The target is a TRAM domain-containing protein from Yersiniaceae.

Target sequence: MDEALFERALTLLTPAPQSGDRVLLVTVPTGTPPESHQLVVRITGLNAGHYVGEVVETDVIEPPAQPGKYRPGEEVIFLREHVQGRVG

Starting minibinder sequence: SFSKRQRILTKFMANSVKEIVDQADITDDEKKELKDKVDEVVAADSFAPAAKALKELADLVEKIFTKEGLKDAKDNLLRSIRNLYNFLQ

Predicted structure:
């Protein structure tokens, strides 16, 4: 489980997002130098209590100007409490 | 002053709180009062004014979210306020 990869949301998103929804995730700063990314992810399914989704967009939050670690089309696995918001 | 990361996560929290408020069975005036206080939290540029606005928001949530059917939303809102207070501290 990659709970350590994503920041927990300060507010649990209600209602729970569903397959087909686009949601925002924020990664925990990692690496040298530390990088944090904002991801737009389209939820493709739910598996064993985790969301599965495909990265649609990515932006670097910290540090600005460094190439992003994530690319569109990559698959990510996350918890409901990692979802920072809805796109739209 | 707050970092970019702090400002982004605060804004996401504010958006989610406003969604909860908008869906709640409370009056339009109560929704506006709550959302205006959320805007004060977002506008704060340091911990002291943010903490003050968060405490006022918590007081408003306690005053407004009184019906039994609102308990889950109330608990979520109060937890969110506490989480942001701790995050910004």
């Amino acid at each position: 489980m990659d709970e350590a990869l994503f920041e927990r949301a300060l507010t649990l998103l209600t209602p729970a997002p569903q397959s087909g929804d686009r949601v925002l995730l924020v990664t925990v700063p990692t690496g040298t130098p530390p990088e944090s990314h904002q991801l737009v992810v389209r939820i493709t399914g739910l598996n064993a209590g985790h969301y599965v989704g495909e990265v649609v967009e990515t932006d670097v939050i910290e540090p600005p100007a460094q190439p992003g670690k994530y690319r569109p089309g990559e698959e990510v696995i996350f918890l409901r409490e990692h979802v920072q918001g809805r796109v739209g | 002053s707050f970092s970019k990361r702090q400002r982004i996560l605060t804004k996401f929290m504010a958006n989610s709180v406003k969604e909860i408020v908008d869906q709640a069975d409370i009056t339009d005036d109560e929704k506006k009062e709550l959302k205006d206080k959320v805007d004060e939290v977002v506008a704060a540029d340091s911990f002291a004014p943010a903490a003050k606005a968060l405490k006022e928001l918590a007081d408003l949530v306690e005053k407004i979210f009184t019906k039994e059917g609102l308990k889950d939303a109330k608990d979520n809102l109060l937890r969110s306020i506490r989480n942001l207070y701790n995050f910004l501290q």

All structures and binding effects described here are computed predictions, and experiments might show otherwise.

Trial 1 applies R5Y, E19W, S80I and N83A to the starting design, which is the initial reference. Assuming the binder acquires these swaps, the complex is predicted to be less stable. In the reference, binder Arg5 and Glu19 form salt bridges with target Glu7 and Arg86, while binder Ser80 and Asn83 hydrogen-bond to target Thr11 and the Leu10 backbone. The variant cannot be placed reliably on the target. Removing these polar groups is a plausible cause, though no single swap can be blamed.

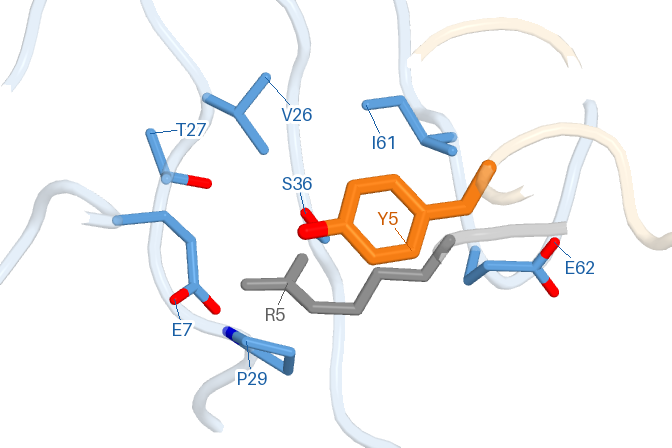
R5Y near target Glu7, Pro29 and Ser36, with the old side chain in gray, the new one in orange and target residues in blue. The close-ups each come from a single predicted structure, whose polar contacts are dashed; a bond that most other predictions lack is treated as absent in the text.

If K4S, R5M, F12V and I20E are made, as in trial 2, the binder is expected to bind worse. Along helix 1 of the reference, Lys4 rests on target Ile61, Phe12 covers target Leu24, Val26 and Gln84, and Ile20 grazes target Thr11. The variant has no dependable binding geometry. It shares the loss of the Arg5 charge with trial 1, which hints that pairing with target Glu7 matters.

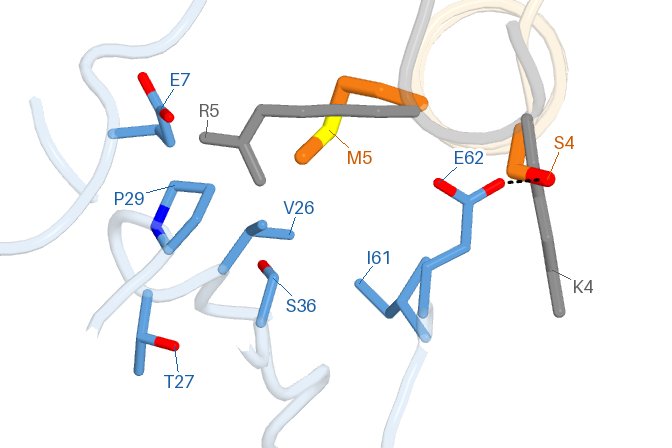
R5M and K4S, with target Glu7, Pro29, Ile61 and Glu62.

For trial 3, combining F12L, M13W, S16N and L84G, the prediction is a neutral change. Binder Leu12 keeps target Leu24 and Gln84 but loses Val26, and binder Trp13 lies against target Leu10 as methionine did. Binder Asn16 adds a hydrogen bond to the target Gln84 backbone, whereas Gly84 has no side chain to offer target Leu10. Gains and losses may cancel, and the starting design remains the reference.

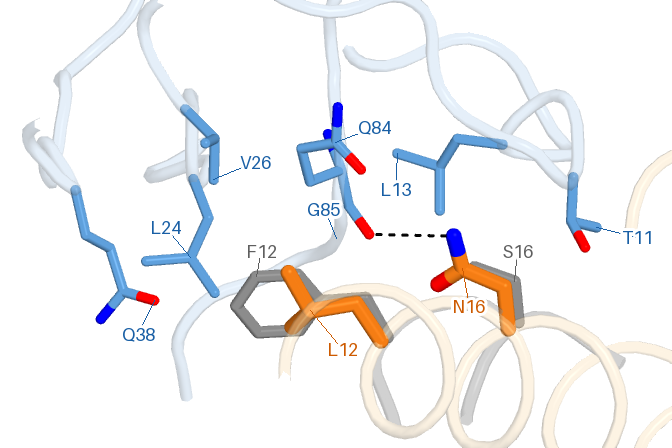
S16N and F12L, with target Thr11, Leu24, Val26 and Gln84.

In trial 4, the variant with L9K, S16N and R82D shows a gain in predicted affinity and becomes the reference. Where binder Leu9 touched target Val26, Lys9 forms a salt bridge with target Glu7, hydrogen-bonds to the Arg8 backbone and lies along Leu10. Lysine seems suited to this mixed surface, having a nonpolar stem and a charged tip. The amide of binder Asn16 reaches the backbones of target Thr11 and Gln84, while binder position 82 makes no lasting contact in either form. Binder Phe12 also shifts from target Val26 toward Gly85 and Val87. The new polar bonds probably help, but their contributions are not separated.

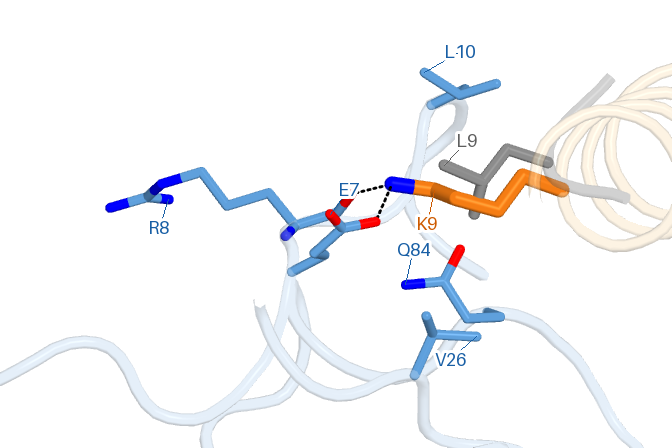
L9K, with target Glu7, Arg8, Leu10 and Val26.

Carrying F12L alone in trial 5, the binder is predicted to bind worse than the reference. Binder Phe12 spans target Leu24, Gln84, Gly85 and Val87, of which leucine retains only Gln84. Binder Lys4 also loses its salt bridge to target Asp59 and its packing against Ile61, so the cost may come partly from changes further along the helix.

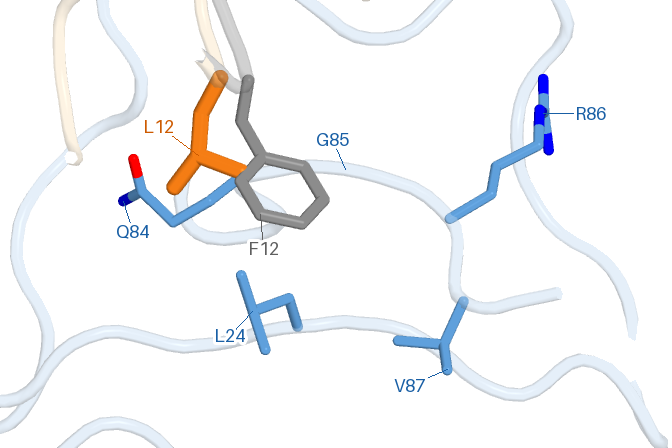
F12L, with target Leu24, Gln84, Gly85 and Val87.

Assuming the binder acquires F12A in trial 6, the modelled complex is more stable, and the swap is kept. Like leucine, binder Ala12 touches only target Gln84, but here binder Arg5 regains packing against target Glu7. Side-chain size alone cannot explain why alanine outperforms phenylalanine while leucine falls short. A small, helix-favoring residue may let helix 1 settle better, although the contacts leave this open.

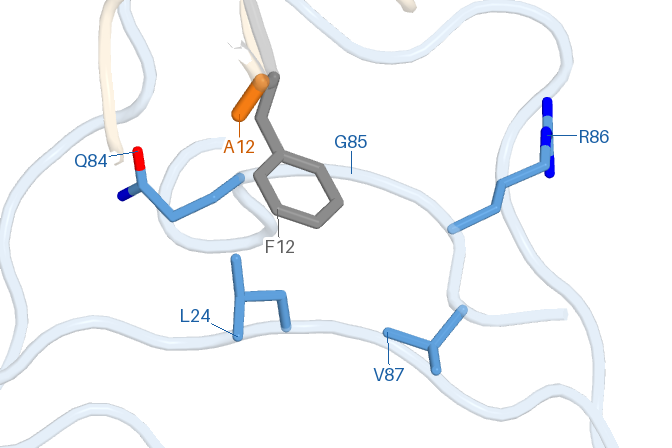
F12A, with target Leu24, Gln84, Gly85 and Val87.

If K4V, N16D and F87Q are made in trial 7, predicted binding is far worse, and no credible arrangement of the complex emerges. In the reference, binder Lys4 and Phe87 pack against target Ile61 and Leu10, and binder Asn16 bonds to the target Gln84 backbone. Aspartate cannot donate a side-chain hydrogen bond as asparagine does, and glutamine is a more polar neighbor for leucine. Either could contribute.

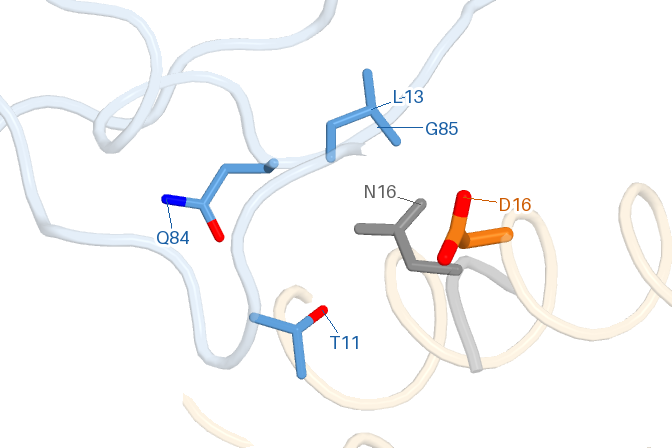
N16D, with target Thr11, Leu13, Gln84 and Gly85.

For trial 8, comprising K9L, A12F and N16S, the computed result is a large setback. Binder Leu9 gives up the bonds to target Glu7 and Arg8 and only brushes the surface, while binder Ser16 loses the target Gln84 backbone. Binder Phe12 recovers target Leu24 and Val26, which does not compensate. This variant is the starting design plus R82D, so that swap alone cannot account for the progress so far.

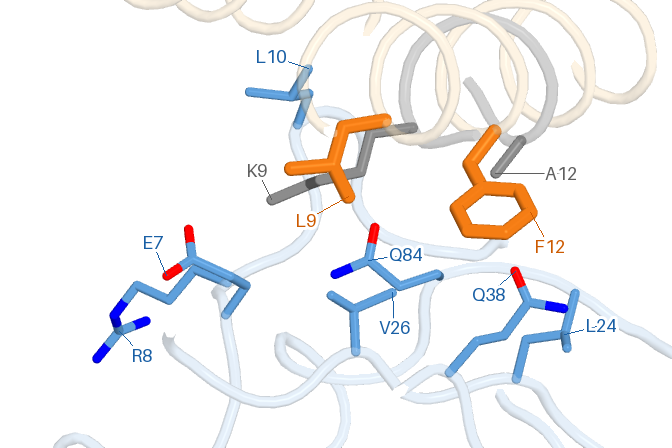
K9L and A12F, with target Glu7, Arg8, Leu24, Val26 and Gln84.

In trial 9, the S80A variant shows a loss of predicted affinity. Binder Ala80, on helix 4, still sits against target Thr11 but lacks the hydroxyl that bonded to it. Binder Asn76 also loses its hydrogen bond to the target Leu12 backbone, suggesting a looser hold on this loop.

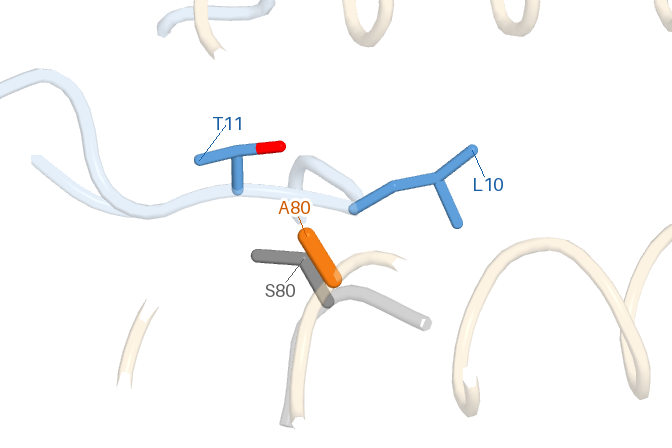
S80A, with target Leu10 and Thr11.

Carrying I8M, E19H, S80T and L84S in trial 10, the binder is expected to bind much like the reference, and the swaps are not kept. Binder position 8 moves from target Ile61 to Val26, and His19 exchanges the salt bridge with target Arg86 for a hydrogen bond to the Thr14 backbone. Binder Thr80 preserves the bond to target Thr11, while Ser84 scarcely reaches target Leu10. A new salt bridge from binder Arg5 to target Glu62 may help offset the losses.

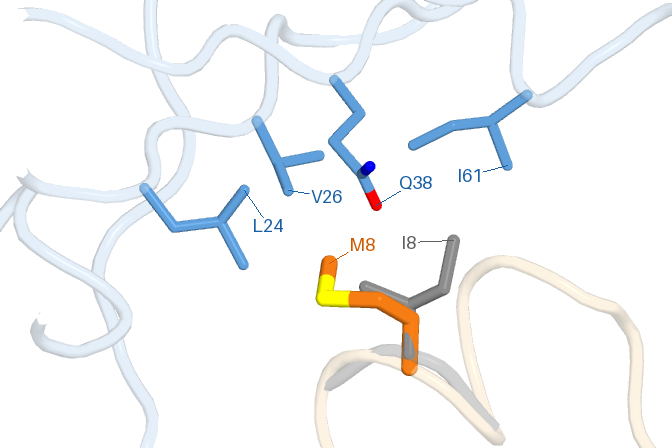
I8M, with target Leu24, Val26, Gln38 and Ile61.

Assuming the binder acquires R5N, N16T, I20T and N83W in trial 11, the complex is predicted to be far less stable. Its geometry is too uncertain to assign contacts. The swaps replace binder Arg5, Asn16 and Asn83, which bond to target Glu7, the Gln84 backbone and the Leu10 backbone, respectively. Both contacting helices probably lose polar anchors at once.

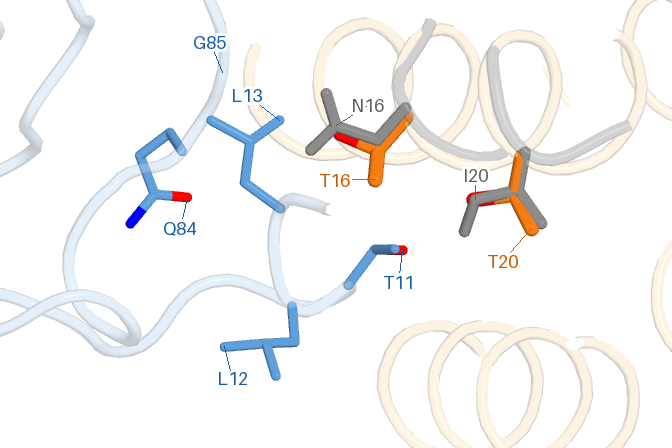
N16T and I20T, with the variant laid onto the reference pose beside target Thr11, Leu13 and Gln84.

If N76Y is made, as in trial 12, the binder is predicted to bind about equally well, so the reference stands. Binder Tyr76 maintains the bond to the target Leu12 backbone and adds packing and a hydrogen bond with Thr11. Binder Ile20 comes to rest on target Thr14, while Asn16 stops packing against target Thr11. The added contacts bring no clear net benefit.

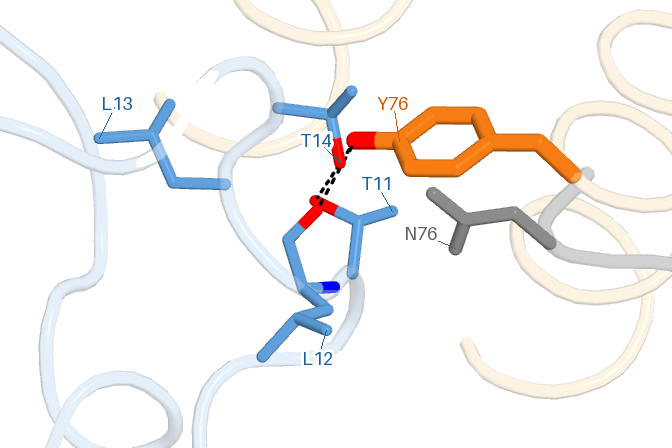
N76Y, with target Thr11, Leu12, Leu13 and Thr14.

For trial 13, with A12E, N16H, E19H and S80F, the prediction is a large setback, with no trustworthy placement on the target. The swaps put a charge where binder Ala12 meets target Gln84, remove the partner of target Arg86, and replace binder Asn16 and Ser80 with rings beside target Thr11. Crowding and lost polar bonds are both possible explanations.

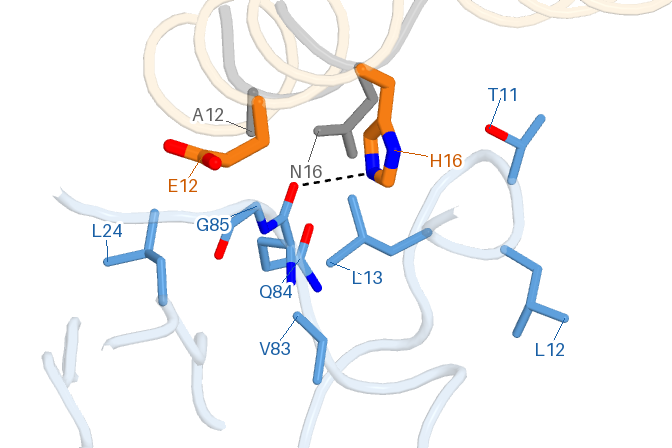
N16H and A12E, with target Thr11, Leu24, Gln84 and Gly85.

In trial 14, the variant with D29E, A73V, N76Y and S80A gains predicted affinity and becomes the reference. Binder Tyr76 and Ala80 both pack against target Thr11, and Tyr76 holds the bond to the target Leu12 backbone that Asn76 lost in trial 9. Target Thr11 loses its serine partner but gains a hydrogen bond with binder Asn16 and packing from Met13, while binder Ile20 meets target Thr14. Since S80A alone is unfavorable and N76Y alone neutral, the two may cooperate. Binder Glu29 and Val73 make no persistent target contact but could contribute indirectly.

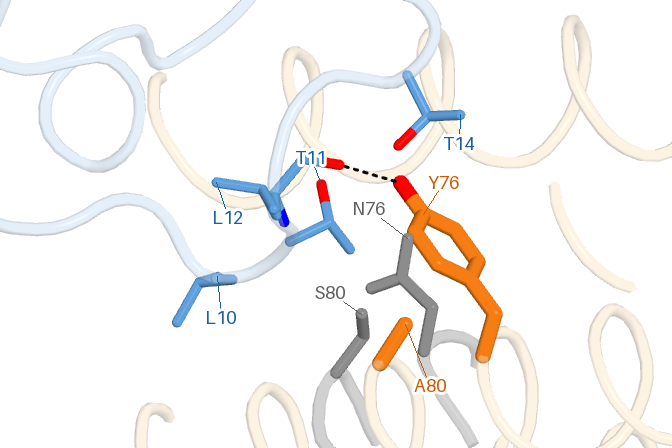
N76Y and S80A, with target Leu10, Thr11, Leu12 and Thr14.

Carrying I20M, Y76F and F87I in trial 15, the binder is predicted to bind far worse than the reference, and its position is unresolved. All three original residues face one target loop: binder Ile20 meets Thr14, binder Tyr76 meets Thr11 and Leu12, and binder Phe87 meets Leu10. Losing the tyrosine hydroxyl may break the backbone hydrogen bond, and the other swaps may fit poorly despite remaining nonpolar.

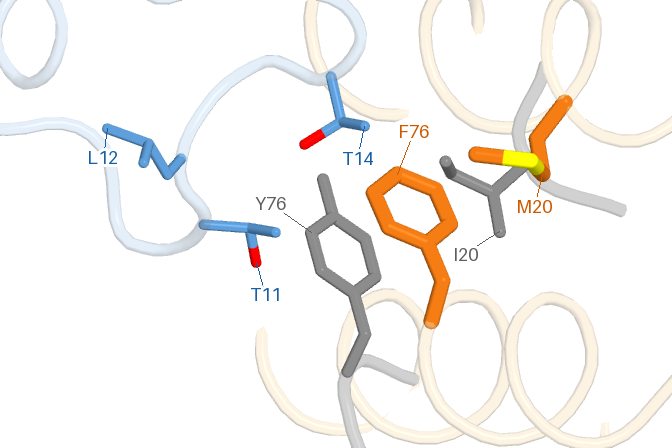
Y76F and I20M, with target Thr11, Leu12 and Thr14.

Assuming the binder acquires V21L, A53V, K55E and K74M in trial 16, the computed complex is more stable, and all four swaps are kept. None of these positions steadily touches the target before or after, so contacts do not explain the gain. An effect on the binder's own fold is possible.

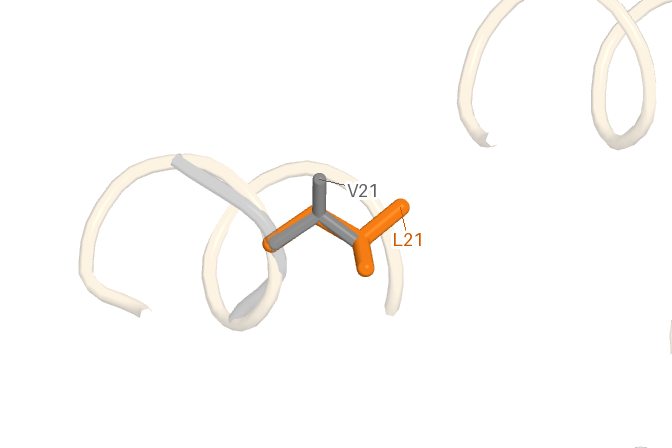
V21L, with no target residue close enough to be drawn.

The trial 16 design is the best overall, with far better predicted binding than the start and a confidently modelled interface. It carries L9K, F12A, S16N, V21L, D29E, A53V, K55E, A73V, K74M, N76Y, S80A and R82D.

Final minibinder sequence: SFSKRQRIKTKAMANNVKEILDQADITDEEKKELKDKVDEVVAADSFAPAAKVLEELADLVEKIFTKEGLKDVMDYLLRAIDNLYNFLQ

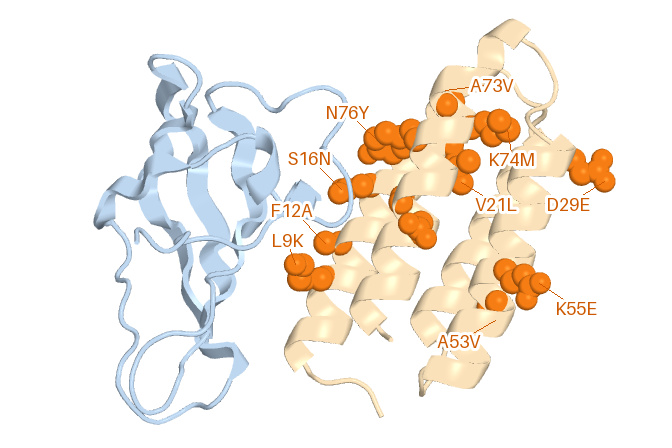
The whole final complex, with the target in pale blue, the binder in pale orange and side chains that differ from the start as orange spheres.

The predictions favor a binder whose helices 1 and 4 hold the target loop from Glu7 to Thr14, with helix 1 also reaching the strands at Ile61, Gln84 and Arg86. On helix 1, they favor positive Arg5 and Lys9 beside target Glu7, a small alanine at position 12, and the Asn16 amide linking target Thr11 to the Gln84 backbone. Binder Lys4 and Ile8 cover target Ile61, and Glu19 pairs with target Arg86, although positions 8 and 19 tolerate change in one combination.

Around target Leu10, the favored design keeps nonpolar binder Met13, Leu84 and Phe87, with Asn83 bonding to the target backbone. Further along the loop, it places binder Ile20 on target Thr14 and binder Tyr76 with Ala80 against target Thr11.

The predictions disfavor F12L alone and S80A while Asn76 is present. Less certainly, because the evidence comes from combined swaps, they argue against removing the charge at binder position 5 or 9, replacing Asn16 or Asn83, putting a bulky residue at position 80, or giving up the Tyr76 hydroxyl or the Phe87 ring.